Target, an RNA-binding S4 domain-containing protein from Actinomycetota: MRVDVWLWAVRLAKSRSVATAWCRAGHVRVNGSRVKPASSVKVGDTVEFRTDRDRVVDVVALLPRRVGAPEAVKAYVDRSPAPLPREYVAPAGVRDRGTGRPTKRERRALDRLRGRD

Starting nanobody, numbered sequentially along its chain: QVQLVETGGGLVQAGGSLRLSCVASGGDFILLVMGWFRQAPGKERDFVAGIWVDDGSTYYQDSVKGRFTISRDNAKNTVYLQMNSLKPEDTAVYYCKAYARDALTNEPYYPVWGRGTLVTVSS

Structure prediction before any mutation:
């Protein structure tokens, strides 16, 4: 599947034209290599691209067309670095949704207190 | 560190069945997605099946759909691959993969691989 179509289909790019432009500008990598708009992606590939920040996503599903946001977020795993430190100043815990597991913010705060890496 | 251990590989005749297991362990972690890849000799490692931990949504490579079933035991951090109607083309090393993170950090999920288990399907 074309990488520019995939970026659009999973709603990481607002339009196909935007995704194509990113590829032509050299702002998209698949498994560490710069790609053309027509370059292929498959499930398991890592796609890196830059918007207002560095994005790193792993392909989970290939979607032939653009879908709604709930389905789109299930097509990749987001491994992008955390947003800029503005949020760091107030790392409040997010309440558990009844699963009994700590949220990632709560777990990160506890790990820092314990000195865990 | 999260570690993945696969079991259940072996030799089976075509048309037979095997069940693979993968157990995740090591520290305090949250799993997002678990799944299976396979690598036949001389080929790239290819996706087989995956399952989202939060809602149990599954996804499959087309060549295994209807023959393989991925499932998960929520209580045990374990994923299974039931492989039915096996063909010689299914012969490969099967690798478990998971996306995990530390439960208390705002760090991204990271991929983890198992060591693999060999499945051989004879004619």
């Amino acid at each position: 599947m074309r990488v520019d179509v995939w970026l659009w289909a999973v709603r990481l790019a607002k339009s196909r034209s935007v995704a194509t432009a990113w590829c032509r500008a050299g702002h998209v990598r698949v498994n560490g290599s710069r790609v053309k708009p027509a370059s292929s992606v498959k499930v398991g590939d890592t796609v890196e691209f830059r918007t207002d920040r560095d994005r790193v996503v792993d392909v989970v599903a290939l979607l032939p067309r653009r879908v709604g946001a709930p389905e789109a977020v299930k097509a990749y795993v987001d491994r992008s670095p955390a947003p800029l430190p503005r949020e760091y100043v107030a790392p409040a815990g997010v309440r558990d949704r009844g699963t009994g597991r700590p949220t990632k913010r709560e777990r990160r705060a506890l790990d820092r207190l314990r000195g865990r890496d | 560190q999260v570690q993945l251990v696969e079991t259940g590989g072996g030799l089976v005749q075509a048309g037979g069945s095997l069940r693979l297991s993968c157990v995740a362990s090591g520290g305090d972690f949250i799993l997002l997605v678990m799944g299976w890849f396979r690598q036949a000799p001389g080929k790239e490692r290819d996706f087989v099946a995956g399952i989202w931990v939060d809602d149990g949504s599954t996804y499959y490579q087309d060549s295994v759909k209807g023959r393989f079933t991925i499932s998960r035991d929520n209580a045990k951090n374990t994923v299974y691959l039931q492989m039915n109607s096996l063909k010689p083309e299914d012969t490969a090393v099967y690798y478990c993969k998971a996306y995990a993170r530390d439960a208390l950090t705002n760090e991204p999920y990271y991929p983890v691989w198992g060591r693999g288990t060999l499945v051989t399907v004879s004619s």

All structures and outcomes described here are computed predictions, not experimental measurements.

## Round 1: position 32

Mutating leucine 32 to proline in CDR1 ranks far lower than the starting design. Leu32 rests against the target's Val77, whereas the variant has no reliable pose. Losing this hydrophobic contact may be costly when little else in the loop engages the target.

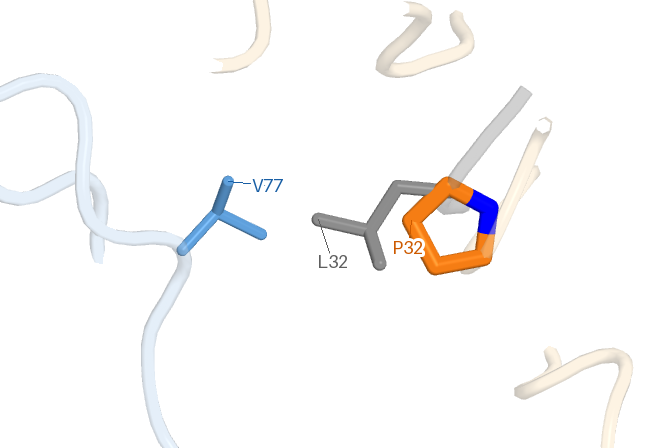
Leucine 32 to proline beside Val77, with the old side chain gray, the new one orange and target residues blue. These views use one predicted model apiece and draw its polar contacts as dashes; the text follows the consensus of the predictions, so the two can differ.

## Round 2: positions 104 and 107

Two CDR3 mutations, leucine 104 to tryptophan and glutamate 107 to glutamine, rank lower. Leu104 lies against the target's Arg108 and forms a backbone hydrogen bond with its Ala109. Trp104 keeps neither interaction, and the nanobody shifts. Position 107 makes no lasting contact either way, so the bulky indole is the likelier, though unproven, cause.

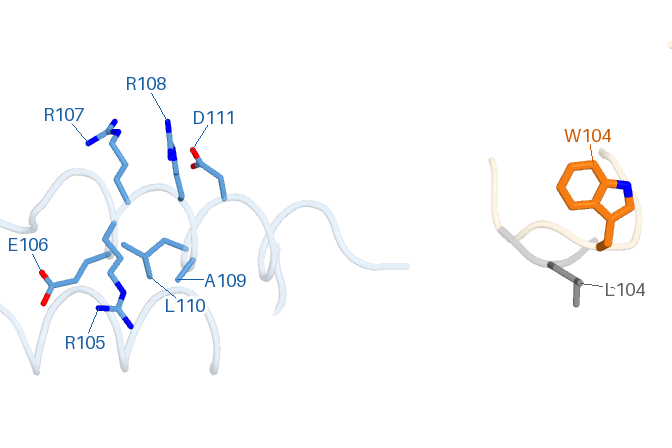
Leucine 104 to tryptophan, with target residues Arg105 through Asp111.

## Round 3: position 57

Serine 57 to isoleucine in CDR2 ranks higher, and this variant becomes the current lead. Ser57 has no stable contact, but Ile57 meets the target's Lys74, whose hydrocarbon stem plausibly suits a nonpolar neighbor. The pose also changes, and the nanobody's Ala103 and Leu104 no longer hold their contacts.

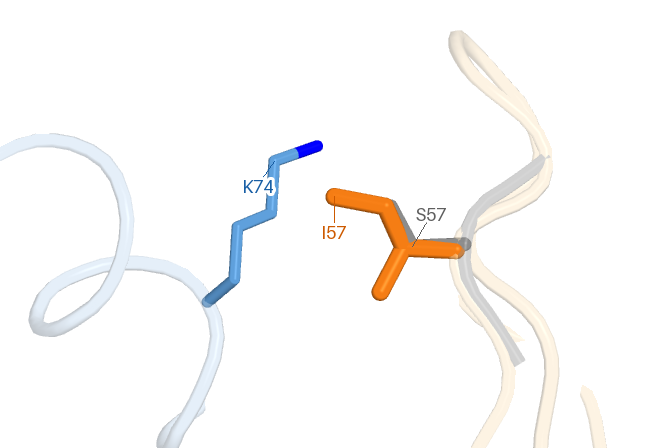
Serine 57 to isoleucine near target Lys74, with the old binder superposed on the new pose.

## Round 4: positions 97 and 104

With lysine 97 to serine and leucine 104 to phenylalanine, both in CDR3, the design ranks far lower. Its placement becomes uncertain. Lys97 only grazes the target's Asp58, but serine removes a complementary charge there. The paired mutations cannot be judged separately.

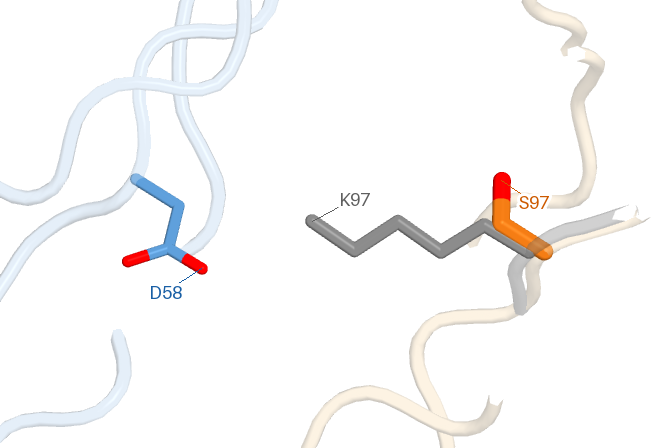
Lysine 97 to serine near target Asp58, with the variant overlaid on the earlier pose.

## Round 5: position 59

Tyrosine 59 to phenylalanine in CDR2 ranks lower. Tyr59 covers the target's Val60 and Ala61 and hydrogen-bonds to the backbone of its Lys74. Phe59 retains only Val60, the pose moves, and the nanobody's Ile57 leaves Lys74. Since only a hydroxyl is removed, that group appears to help position the loop.

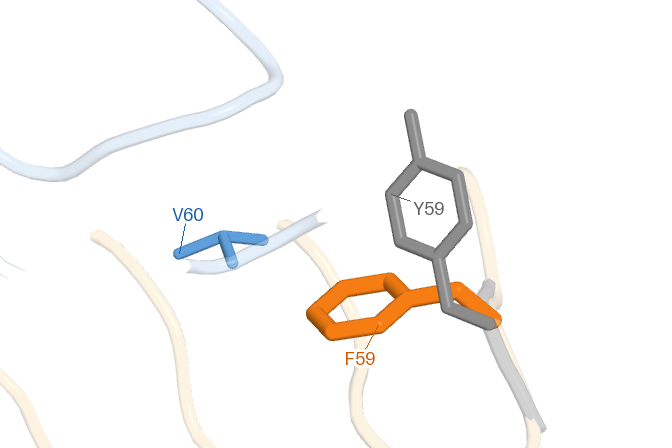
Tyrosine 59 to phenylalanine beside target Val60, with the old binder superposed on the new pose.

## Round 6: positions 54 and 106

Combining aspartate 54 to asparagine in CDR2 with asparagine 106 to leucine in CDR3 ranks far lower. No dependable pose emerges. Asp54 forms a salt bridge with the target's Lys74, which a neutral amide cannot reproduce, while Asn106 merely brushes the target's Ala82. The lost charge is a reasonable suspect, but it is not tested alone.

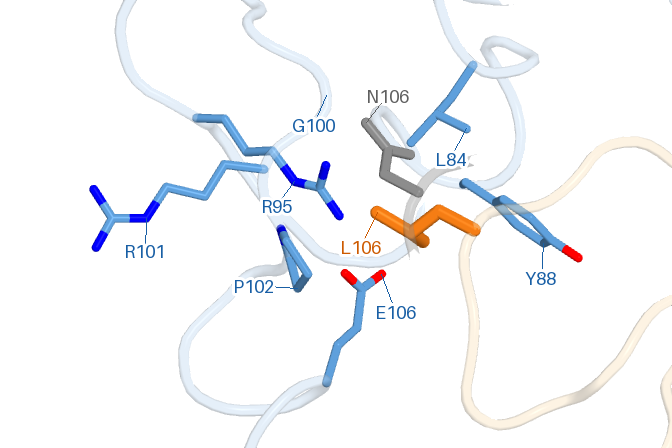
Asparagine 106 to leucine, with target residues including Leu84, Tyr88, Arg95 and Arg101.

## Round 7: position 109

The design ranks far lower when CDR3 carries the mutation tyrosine 109 to aspartate. Tyr109 lightly touches the target's Val77 and Arg79. Asp109 presses against Val77, but the nanobody shifts, separating its Leu32 from Val77 and its Tyr99 from Arg79. A carboxylate is probably a poor partner for this nonpolar spot.

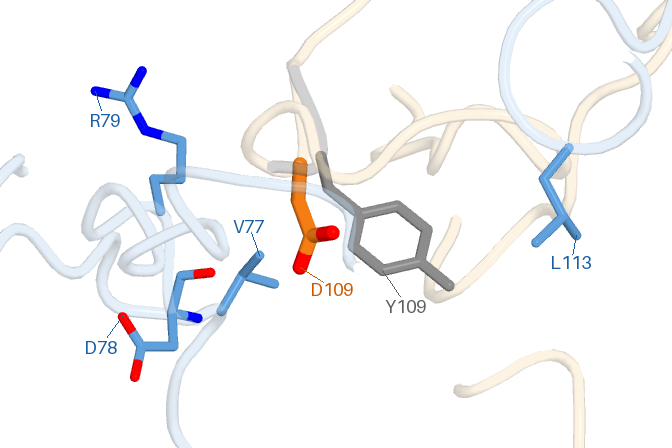
Tyrosine 109 to aspartate, with target Val77, Asp78, Arg79 and Leu113.

## Round 8: positions 99 and 104

Tyrosine 99 to asparagine, together with leucine 104 to phenylalanine, ranks far lower. In CDR3, Tyr99 spans the target's Asp58, Val77 and Arg79 and hydrogen-bonds to Asp58. Asparagine is probably too small to do the same, and the variant finds no convincing pose. Phe104 also appears in round 4, however, and could contribute to both results.

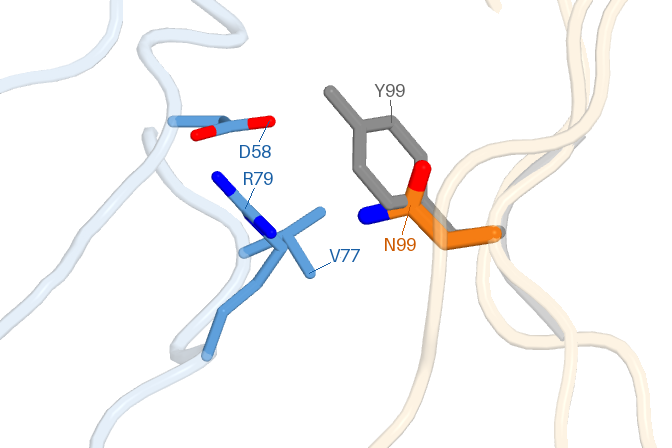
Tyrosine 99 to asparagine near target Asp58, Val77 and Arg79, overlaid on the earlier pose.

## Round 9: positions 30 and 99

Pairing isoleucine 30 to methionine in CDR1 with tyrosine 99 to leucine also ranks far lower. The pose is again unresolved. Ile30 has no persistent contact, while leucine lacks both the ring of Tyr99 and a hydroxyl for the target's Asp58. Rounds 8 and 9 suggest that both features matter, although neither isolates position 99.

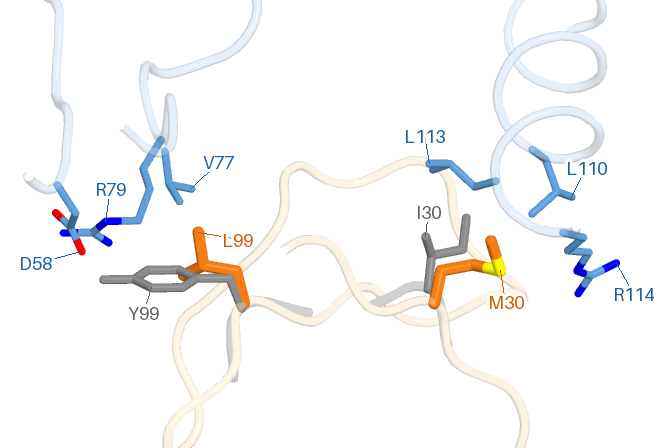
Tyrosine 99 to leucine and isoleucine 30 to methionine, overlaid on the earlier pose, with target residues including Asp58, Val77 and Arg79.

## Round 10: positions 52 and 103

Tryptophan 52 to tyrosine in CDR2 and alanine 103 to leucine in CDR3 together rank far lower. Trp52 contacts the target's Val60, Lys74 and Tyr76 and hydrogen-bonds to the Lys74 backbone, whereas Ala103 has no steady partner. The variant cannot be placed reliably. Tyrosine may fail to match the indole's shape and bonding geometry, though Leu103 could share responsibility.

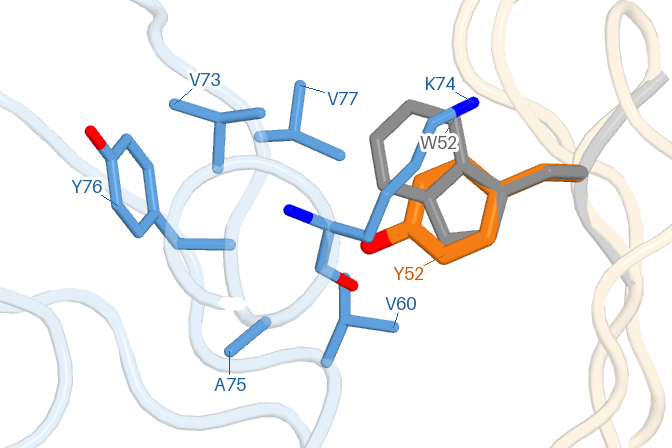
Tryptophan 52 to tyrosine near target Val60 and Val73 through Val77, overlaid on the earlier pose.

## Round 11: positions 57 and 107

Isoleucine 57 to leucine with glutamate 107 to threonine ranks higher, and both mutations enter the current lead. Leu57 sits against the target's Lys74 just as Ile57 does, and neither residue at 107 engages the target steadily. The contacts do not explain the gain.

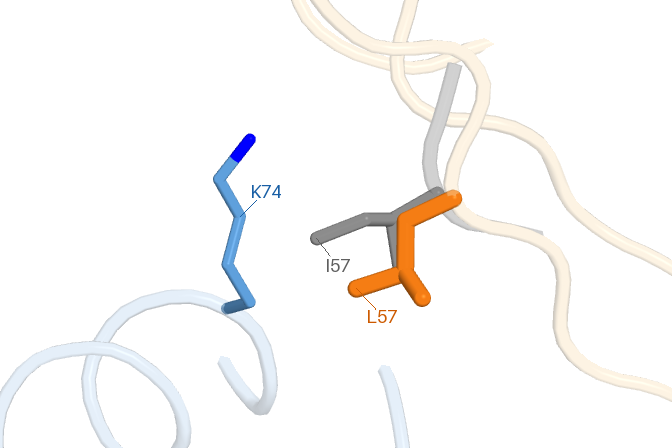
Isoleucine 57 to leucine beside target Lys74.

## Round 12: positions 57 and 59

A variant with leucine 57 to asparagine and tyrosine 59 to methionine ranks far lower. Asn57 loses touch with the target's Lys74. Met59 keeps the target's Val60 but gives up Ala61 and the hydrogen bond to the Lys74 backbone. Framework Phe37 also parts from the target's Val43. These losses fit the apparent preferences for a nonpolar residue at 57 and tyrosine at 59.

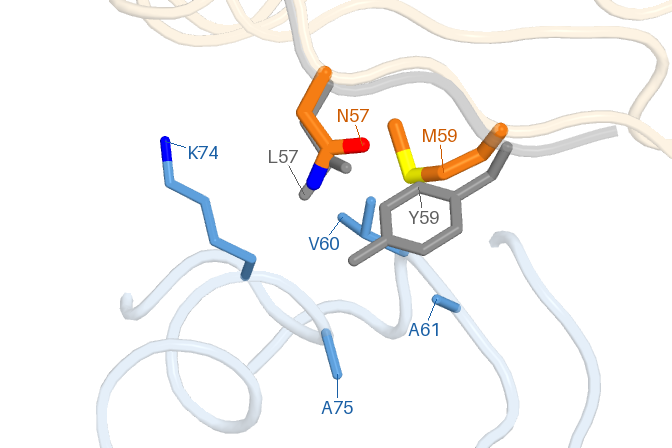
Tyrosine 59 to methionine and leucine 57 to asparagine, with target Val60, Ala61, Lys74 and Ala75.

## Round 13: positions 32 and 33

In CDR1, leucine 32 to valine plus valine 33 to tyrosine ranks higher, and the pair joins the current lead. Val32 only skims the target's Val77, but Tyr33 covers both Val60 and Val77, where Val33 scarcely reached Val77. The nanobody's Trp52 gains contacts with the target's Tyr76 and Val77, and its Lys97 forms a salt bridge with the target's Asp58. The ring seems to take over the hydrophobic role of Leu32, although the mutations are not tested separately.

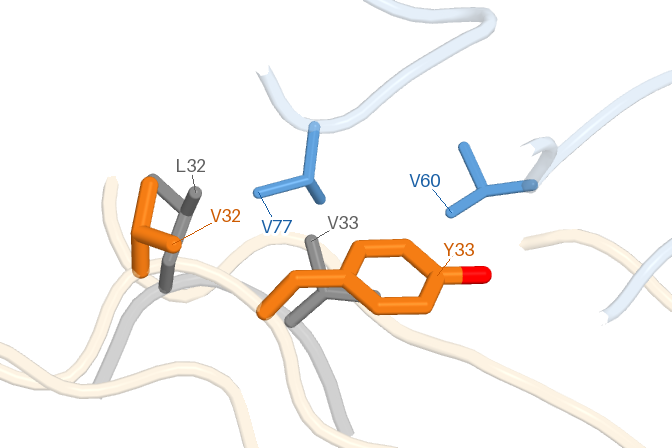
Valine 33 to tyrosine and leucine 32 to valine, with target Val60 and Val77.

## Round 14: position 32

Valine 32 to proline ranks about level with the current lead, which keeps valine. Only a faint contact with the target's Val77 disappears. The contrast with round 1 suggests that this loop can accommodate proline, and that position 32 matters less once Tyr33 covers Val77.

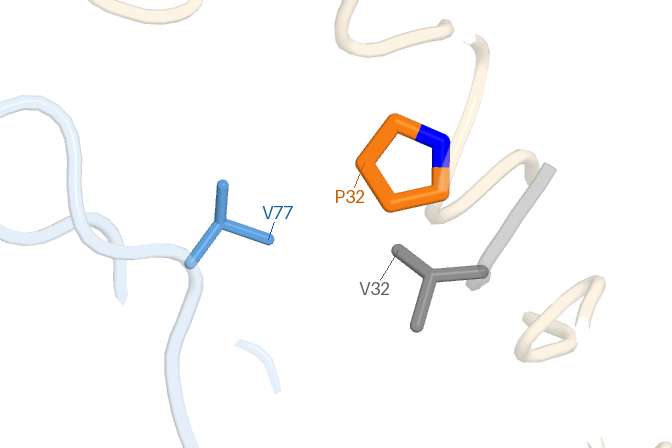
Valine 32 to proline near target Val77.

## Round 15: positions 55 and 57

Aspartate 55 to tryptophan with leucine 57 to lysine ranks lower. Both new CDR2 side chains touch the target's Lys74, but its salt bridges with the nanobody's Asp55 and Asp54 vanish. The nanobody's Pro108 also leaves the target's Ser80. Removing a negative charge and adding a positive one probably makes the loop less hospitable to lysine.

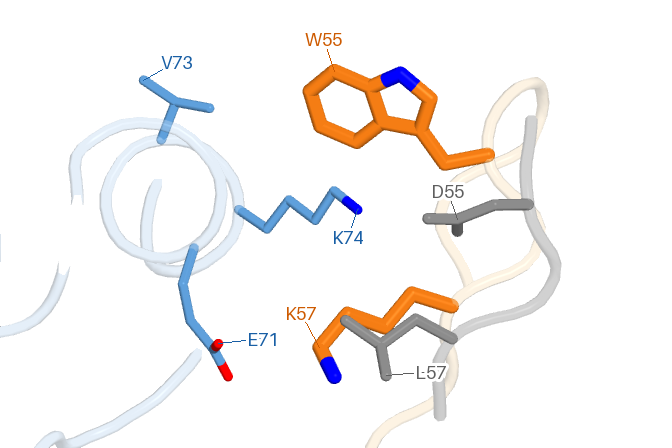
Aspartate 55 to tryptophan and leucine 57 to lysine, with target Glu71, Val73 and Lys74.

## Round 16: position 111

Changing proline 111 to aspartate in CDR3 ranks far lower. Pro111 rests on the target's Arg79, and Asp111 makes a salt bridge with it instead. The nanobody's Tyr110 gains contact with Arg79, while its Pro108 loses the target's Ser80. The new ion pair may not compensate for the packing and backbone rigidity that proline supplies.

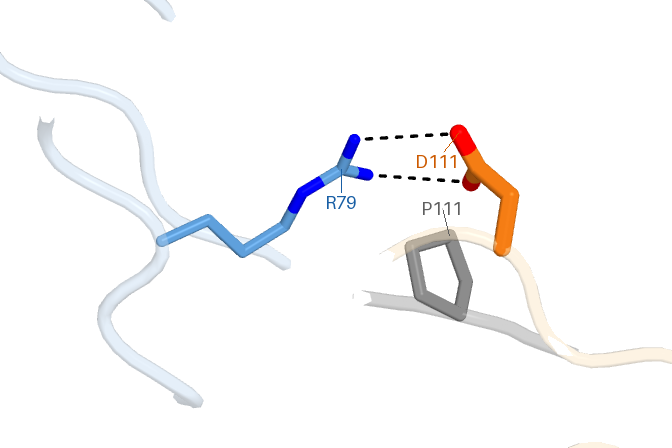
Proline 111 to aspartate beside target Arg79.

## Round 17: position 33

Tyrosine 33 to phenylalanine leaves the ranking essentially unchanged, and tyrosine stays. Either ring covers the target's Val60 and Val77, so the hydroxyl appears dispensable here, unlike that of the nanobody's Tyr59.

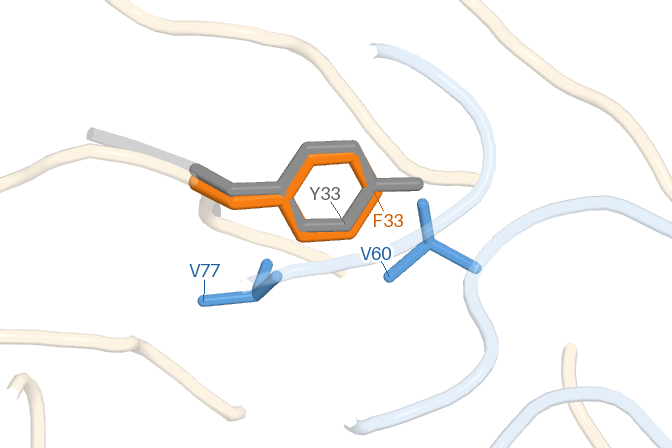
Tyrosine 33 to phenylalanine, with target Val60 and Val77.

## The final design

The best design overall comes from round 13 and carries the substituted residues Val32, Tyr33, Leu57 and Thr107. It ranks far higher than the start, and its interface is predicted with confidence.

Final sequence: QVQLVETGGGLVQAGGSLRLSCVASGGDFILVYMGWFRQAPGKERDFVAGIWVDDGLTYYQDSVKGRFTISRDNAKNTVYLQMNSLKPEDTAVYYCKAYARDALTNTPYYPVWGRGTLVTVSS

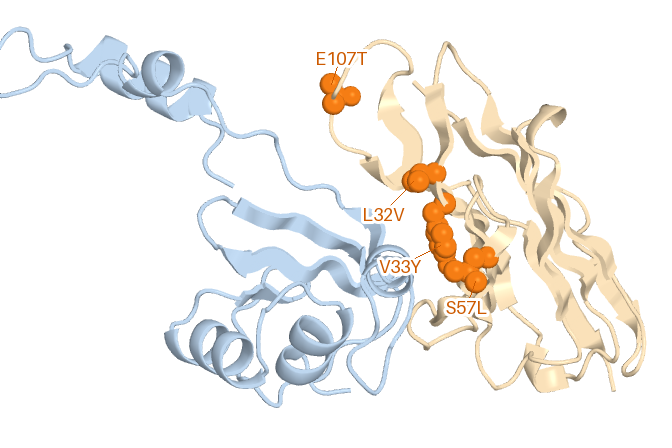
The final complex, with the target pale blue, the nanobody pale orange and side chains that differ from the start as orange spheres.

## What the target wants

Around the target's Lys74, the predictions favor a CDR2 that engages charge, stem and backbone together. Asp54 and Asp55 supply salt bridges, leucine or isoleucine at 57 supplies nonpolar contact, and Trp52 and Tyr59 hydrogen-bond to the backbone.

The target's Val60 and Val77 favor aromatic cover, with tyrosine or phenylalanine at nanobody position 33, supported by Trp52, Tyr59 and Tyr109. The target's Asp58 pairs with Lys97 and Tyr99 of CDR3, and its Arg79 lies against Tyr99 and Pro111. Framework Phe37 and Phe47 meet the target's Gly44 and Val43, though neither is varied here.

The predictions disfavor removing the hydroxyl of the nanobody's Tyr59 or placing aspartate at 109 or 111, even where a salt bridge results. Evidence from paired mutations also cautions against replacing Trp52, Lys97 or Tyr99, or making CDR2 less acidic.